# Shaping a minibinder against NDUFA2/B8

The target is the NADH:ubiquinone oxidoreductase NDUFA2/B8 subunit from *Moesziomyces*.

Target sequence: MSANALTRAFPKALKEVRLHLCQTGQASAGARKFLESNYKPIKQSNPDVPFLVREASGTPARAFARFERGVEKRVELDGLSSADVEKKIGELLSSSA

Starting binder: GAIRNLLGLDFYYLPRYDPELKQPVIEYFGMAEGPSKADIRAMERYLEEAEEDVKKGRISRKDFDDFKAALDRLR

Predicted starting complex, target first:
Amino acid sequence: MSANALTRAFPKALKEVRLHLCQTGQASAGARKFLESNYKPIKQSNPDVPFLVREASGTPARAFARFERGVEKRVELDGLSSADVEKKIGELLSSSA
Amino acid sequence: GAIRNLLGLDFYYLPRYDPELKQPVIEYFGMAEGPSKADIRAMERYLEEAEEDVKKGRISRKDFDDFKAALDRLR
Repeated sequence: MSANALTRAFPKALKEVRLHLCQTGQASAGARKFLESNYKPIKQSNPDVPFLVREASGTPARAFARFERGVEKRVELDGLSSADVEKKIGELLSSSA
Repeated sequence: GAIRNLLGLDFYYLPRYDPELKQPVIEYFGMAEGPSKADIRAMERYLEEAEEDVKKGRISRKDFDDFKAALDRLR
């Protein structure tokens, strides 16, 4: 029942979201909890935007947004709580160039 | 993979070696039950890039063939 930017329509310019995280490390725990809570709502609200996940042992948690004209932005998520991850990803996906 | 267990969902996915991280990774694409057209297009784009990784041994032939077969059934 979240009213955050993640459950609303993304900007048309947003073409792809990627999330990198470690499957077991504590520094990715917030990102994993974020994904657990938000993956399906995001896909339901924005089926036309791929949401790709990479699982890699020991990788710092990061999110990437690719926009039209090749513009790409990223945010560092490692060590953050799930609430802070949600906020940063929401800001990332709502920003445009 | 761990993401399937975390979410309780099946995904289209592809194990590969990541040369930047110098380790194996798993790339997860859309949910296996009802992928969107955008998810299918992302899989197509990745498949085009993956042929070189198969030649370089970063993706097994079996995993590539399984992924391609799954994609062919979707498009």

Nothing here is measured: every structure and every effect on binding is a model's prediction.

## The binder's strands and adjoining loops

The double mutant R16->D, E27->D is predicted to be a stronger binder than the starting design. On the binder's second strand, R16 puts a positive charge near target R54, and D16 turns that likely repulsion into a salt bridge. On its third strand, D27 keeps glutamate's packing and salt bridge with the same arginine. The charge reversal is the likelier cause, though neither mutation is tested alone. Both are carried forward into the parent sequence, the best design so far.

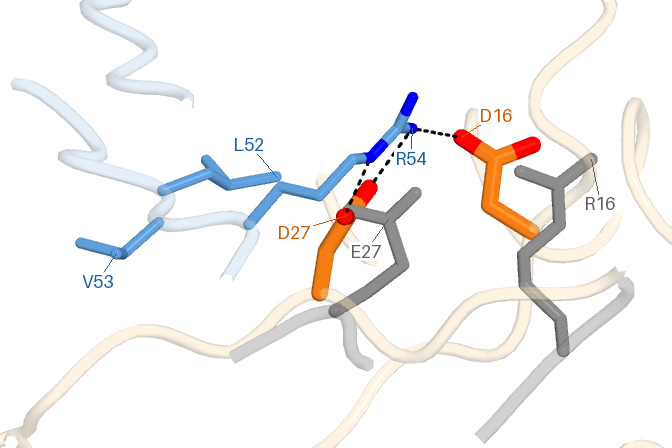
R16->D and E27->D beside target L52, V53 and R54, with old side chains gray, new ones orange and target residues blue. Here and below, any dashes link polar atoms that lie close in one sampled model; a bond that most other predictions lack is treated as absent in the text.

The predicted effect of L9->F with V25->I, judged against the parent sequence, is a large reduction in binding. Binder L9 rests against target Y39 and K40, whereas F9 finds no stable partner. The binder shifts, and its position 25 moves from target R54 to Y39. Both side chains grow, so extra bulk may spoil the fit.

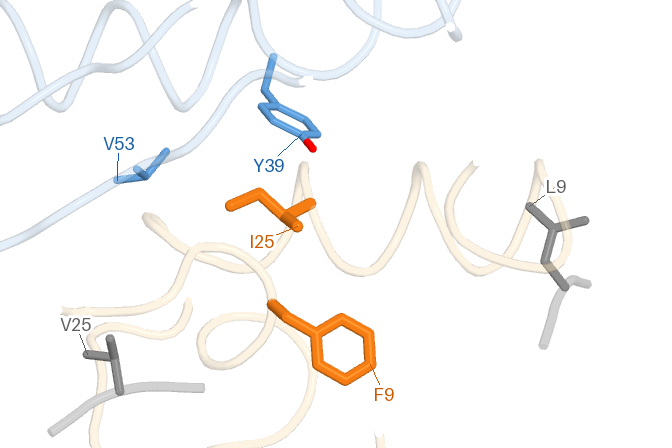
V25->I and L9->F near target Y39 and V53, with the old binder overlaid on the new pose.

Together, D27->F and A32->Y compromise predicted affinity. Binder F27 lies against target R18, L52, V53 and R54 but gives up the salt bridge. In a binder loop, A32 only grazes target Q44, while Y32 hydrogen-bonds to it and reaches target K40 and K43. The added contact apparently cannot repay the lost charge pair.

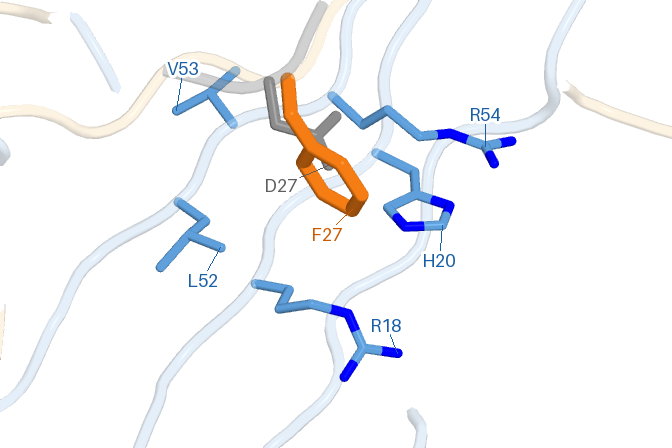
D27->F among target R18, H20, L52, V53 and R54.

The L7->V, I26->L mutant engages the target far less strongly in the model than the parent sequence does. Binder L7 normally sits on the target helix at L35, E36 and Y39. The mutant docks differently, with V7 merely brushing target L52 and V53, and binder position 26 losing its faint touch on V53. Even conservative swaps alter branching, which may matter here.

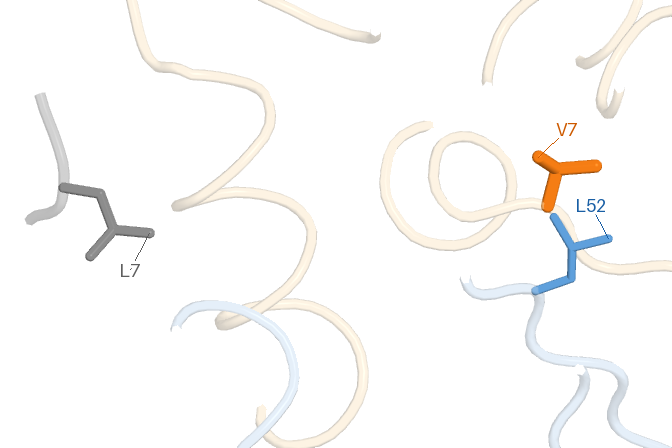
L7->V near target L52, with the old binder overlaid on the new pose.

Should R4->P and L7->S be adopted, the target is expected to be held about equally tightly. Binder R4 only skims target E55, and neither P4 nor S7 keeps a lasting contact. The leucine's grip on the target helix therefore looks dispensable. With no clear gain, the parent sequence stays.

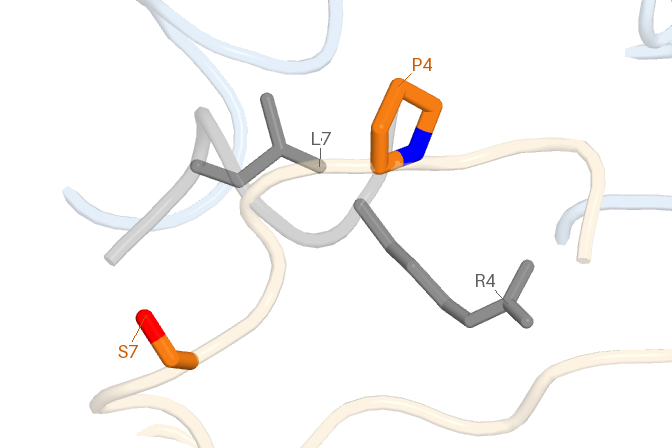
L7->S and R4->P, with the old binder overlaid on the new pose.

With the parent sequence as the baseline, E20->D plus D27->I lowers predicted affinity. Binder E20 forms a salt bridge with target R62 that the shorter D20 loses. Binder I27 leans on target L52 in place of aspartate's pairing with target R54. Either lost bridge could be responsible, as could reduced packing on the target helix.

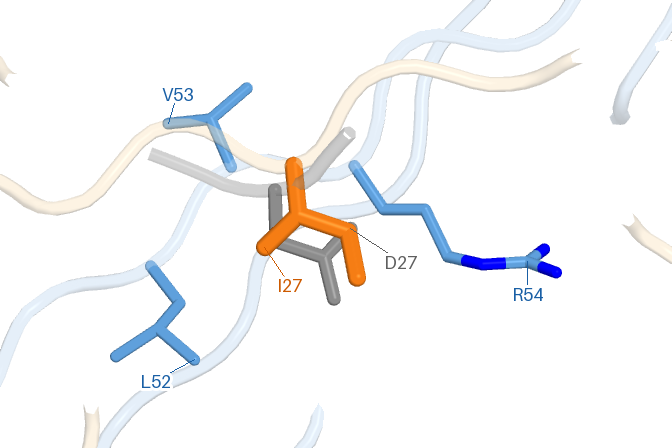
D27->I beside target L52, V53 and R54.

As a variant of the parent sequence, L7->V with F29->A is predicted to be a much weaker binder. The mutations trim binder L7, on the target helix, and binder F29, which covers target L52. The model cannot place this mutant reliably, so lost hydrophobic contact is only a possible explanation.

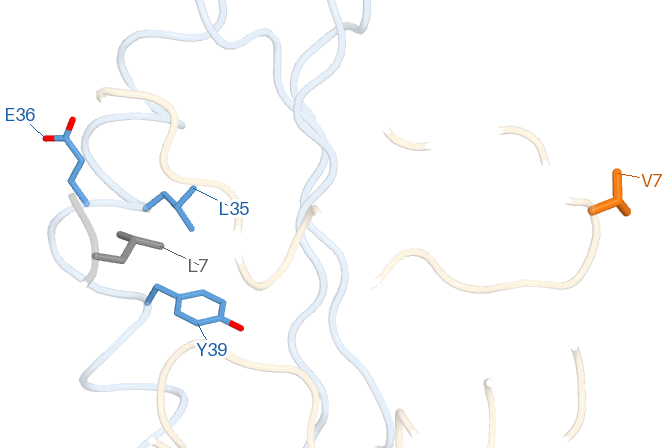
L7->V near target L35, E36 and Y39, with the mutant superimposed on the earlier pose.

The computed effect of R4->Y with L21->V on binding is a large reduction. Binder R4 makes little contact, while the binder's loop residue L21 rests on target T59. Again no dependable docking emerges, leaving open whether the aromatic ring or the shorter loop side chain is at fault.

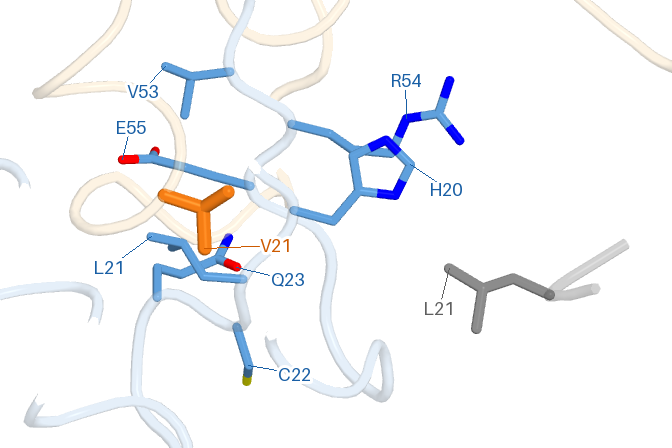
L21->V with target H20 to Q23 and V53 to E55, the mutant superimposed on the earlier pose.

## The paired strands and nearby charges

The Y28->H and D39->R mutations severely compromise predicted affinity. Binder H28 preserves tyrosine's backbone hydrogen bond to target V53, its packing on V53 and E55, and its hydrogen bond to E55. On the binder helix, however, D39 pairs with target K43, whereas R39 just grazes target P50. Replacing an acid that faces lysine with a base is the more visible cost, though the smaller ring may contribute.

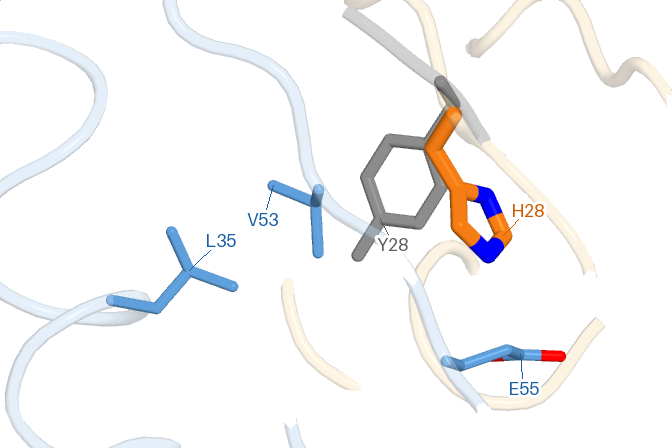
Y28->H beside target L35, V53 and E55.

The I3->M, D27->P mutant is modelled to engage the target much less strongly than the parent sequence. Binder I3 contacts target R32, L35 and E55, while M3 exchanges the first two for target L21. Binder P27 loses the salt bridge to target R54. Proline also lacks a backbone amide hydrogen and may distort the strand that pairs with the target.

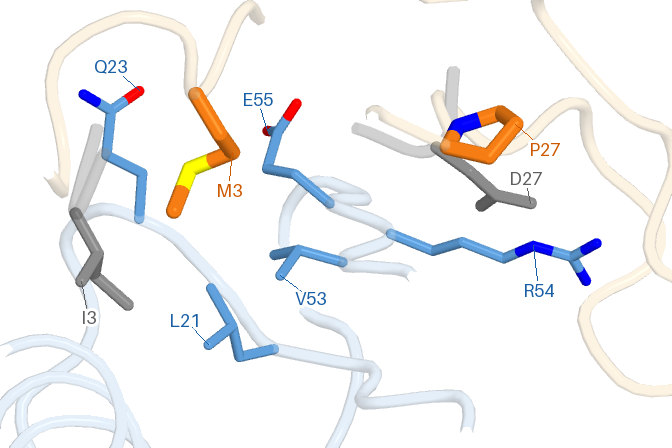
I3->M and D27->P near target L21, R54 and E55, with the old binder overlaid on the new pose.

Should A2->I and D18->N be adopted, the target is predicted to be held more weakly. Binder A2 hardly meets the target, while I2 gains packing on target Q23 and a backbone hydrogen bond to target E55. But neutral N18 loses the binder's salt bridge from that position to target R54, and binder D16 loses its bridge too. These losses seem to outweigh the gains.

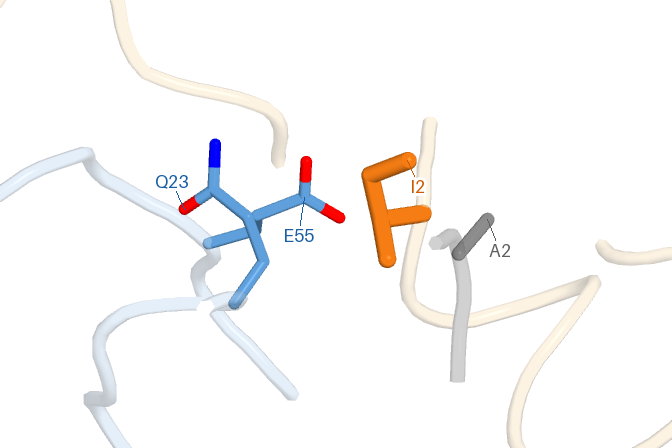
A2->I beside target Q23 and E55.

## The helices on either side

Relative to the parent sequence, L21->E with Y46->K sharply lowers computed affinity. Binder L21 contacts target T59, while Y46, on the binder helix, lies against target E16 and L52 and hydrogen-bonds to E16. Both become charged, and the resulting complex is too uncertain for its contacts to explain the drop.

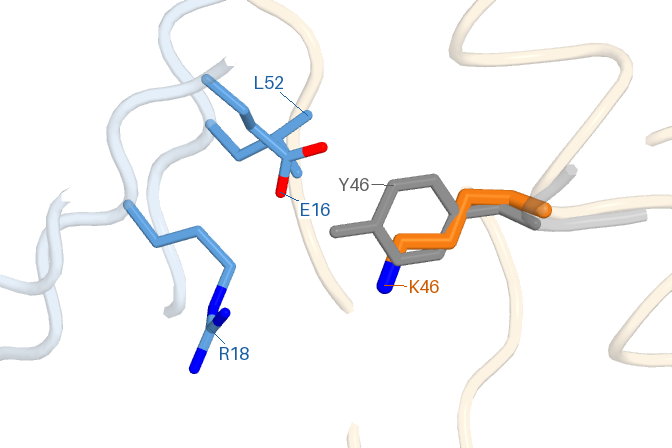
Y46->K with target E16, R18 and L52.

The L7->A, Y46->K mutant is predicted to be a stronger binder than the parent sequence. The binder shifts, and its A7 touches target R32, L35 and E36, where leucine touched L35, E36 and Y39. Binder L6 gains target Q23, L35 and V53, suggesting that a smaller neighbor lets it settle in.

Binder K46 loses tyrosine's contacts and sits near the like charge of target R54, so it looks more tolerated than helpful. That tolerance also casts suspicion on L21->E in the previous mutant. Both L7->A and Y46->K join the parent sequence.

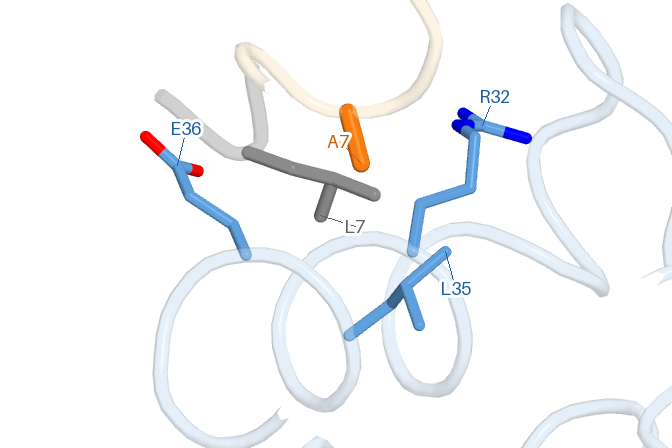
L7->A against target R32, L35 and E36, with the old binder overlaid on the new pose.

## The target strand from V53 to E55

The predicted effect of A7->G with Y28->R, judged against this new parent sequence, is a large reduction in binding. Binder G7 retains only a trace of alanine's helix contact, at target E36, and binder L6 loses target Q23 and V53. Binder R28 keeps the backbone pairing and packing, and forms a salt bridge with target E55. Glycine may be too small or flexible, or arginine a poor substitute for the ring.

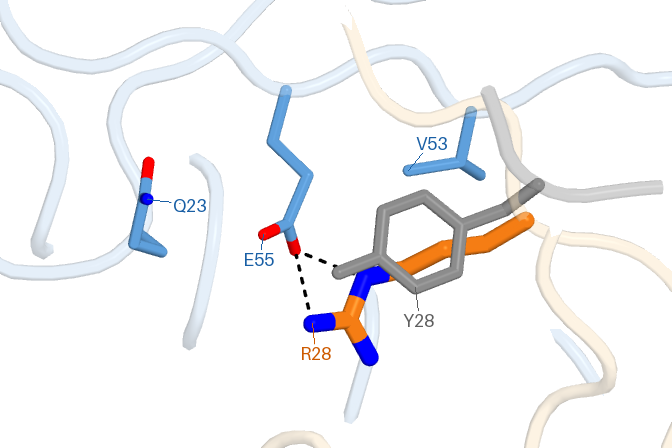
Y28->R beside target Q23, V53 and E55.

The Y28->E and A38->G mutations greatly compromise modelled affinity. No trustworthy placement is found, so any reason is tentative. An acid replacing binder Y28 could repel target E55, while glycine removes the methyl group that binder A38 sets against target D48 and P50.

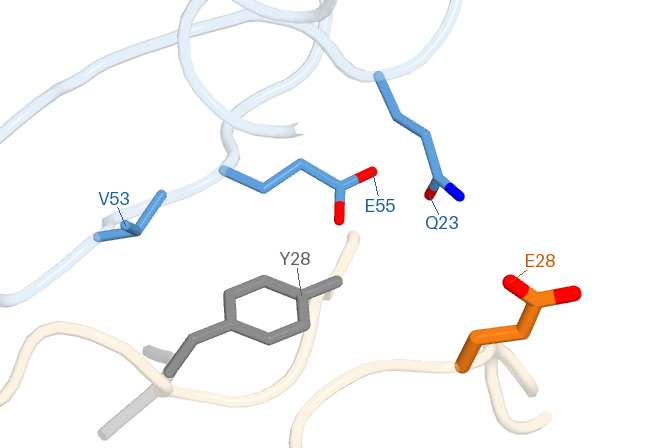
Y28->E near target Q23, V53 and E55, with the mutant superimposed on the earlier pose.

The R4->M, D27->E mutant is expected to engage the target far less strongly than the parent sequence. Binder M4 settles on target L35, where arginine only skims target Q23 and E55, and binder E27 keeps the bridge to target R54. Yet the binder shifts, and its L6 loses target Q23, L35 and V53. Methionine may compete with that leucine, although the longer acid could also drive the shift.

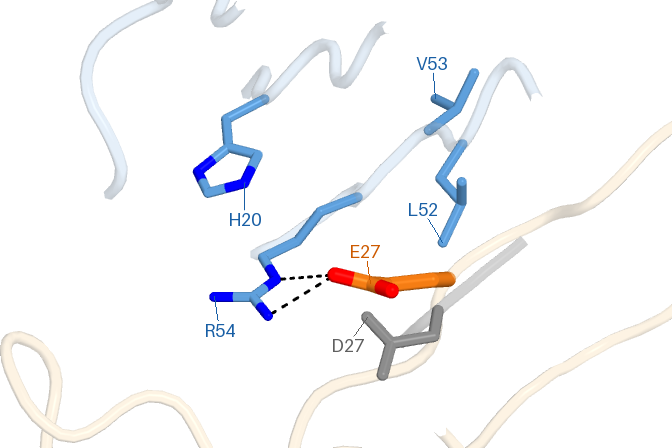
D27->E beside target H20, L52, V53 and R54.

## The whole interface

The best design carries L7->A, R16->D, E27->D and Y46->K. It is predicted to bind far better than the starting design, with a confidently modelled interface.

Final binder: GAIRNLAGLDFYYLPDYDPELKQPVIDYFGMAEGPSKADIRAMERKLEEAEEDVKKGRISRKDFDDFKAALDRLR

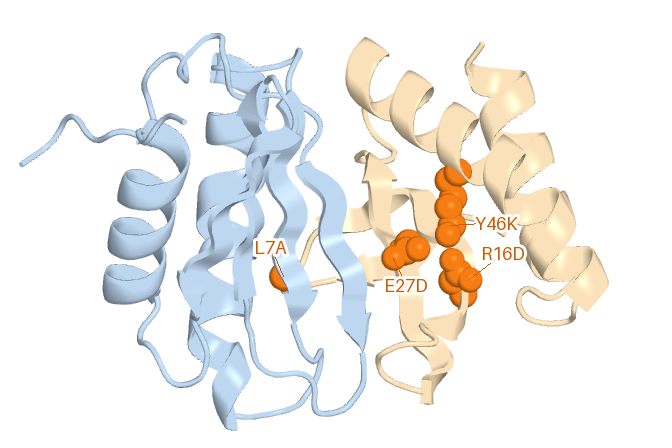
The final complex, with the target pale blue, the binder pale orange and side chains that differ from the start as orange spheres.

The predictions favor a binder that pairs backbones with the target strand, joining binder I26 to target E55 and binder Y28 to target V53. They favor aspartates at binder positions 16, 18 and 27 around target R54, and an acid at 39 facing target K43. Against the target helix, they favor hydrophobic binder residues L6, L9 and F11, with a small alanine at 7.

Because mutations come in pairs, individual blame remains uncertain. Still, the predictions argue against trading those acids for extra packing, replacing binder L21 or Y28, or placing valine or glycine at binder position 7.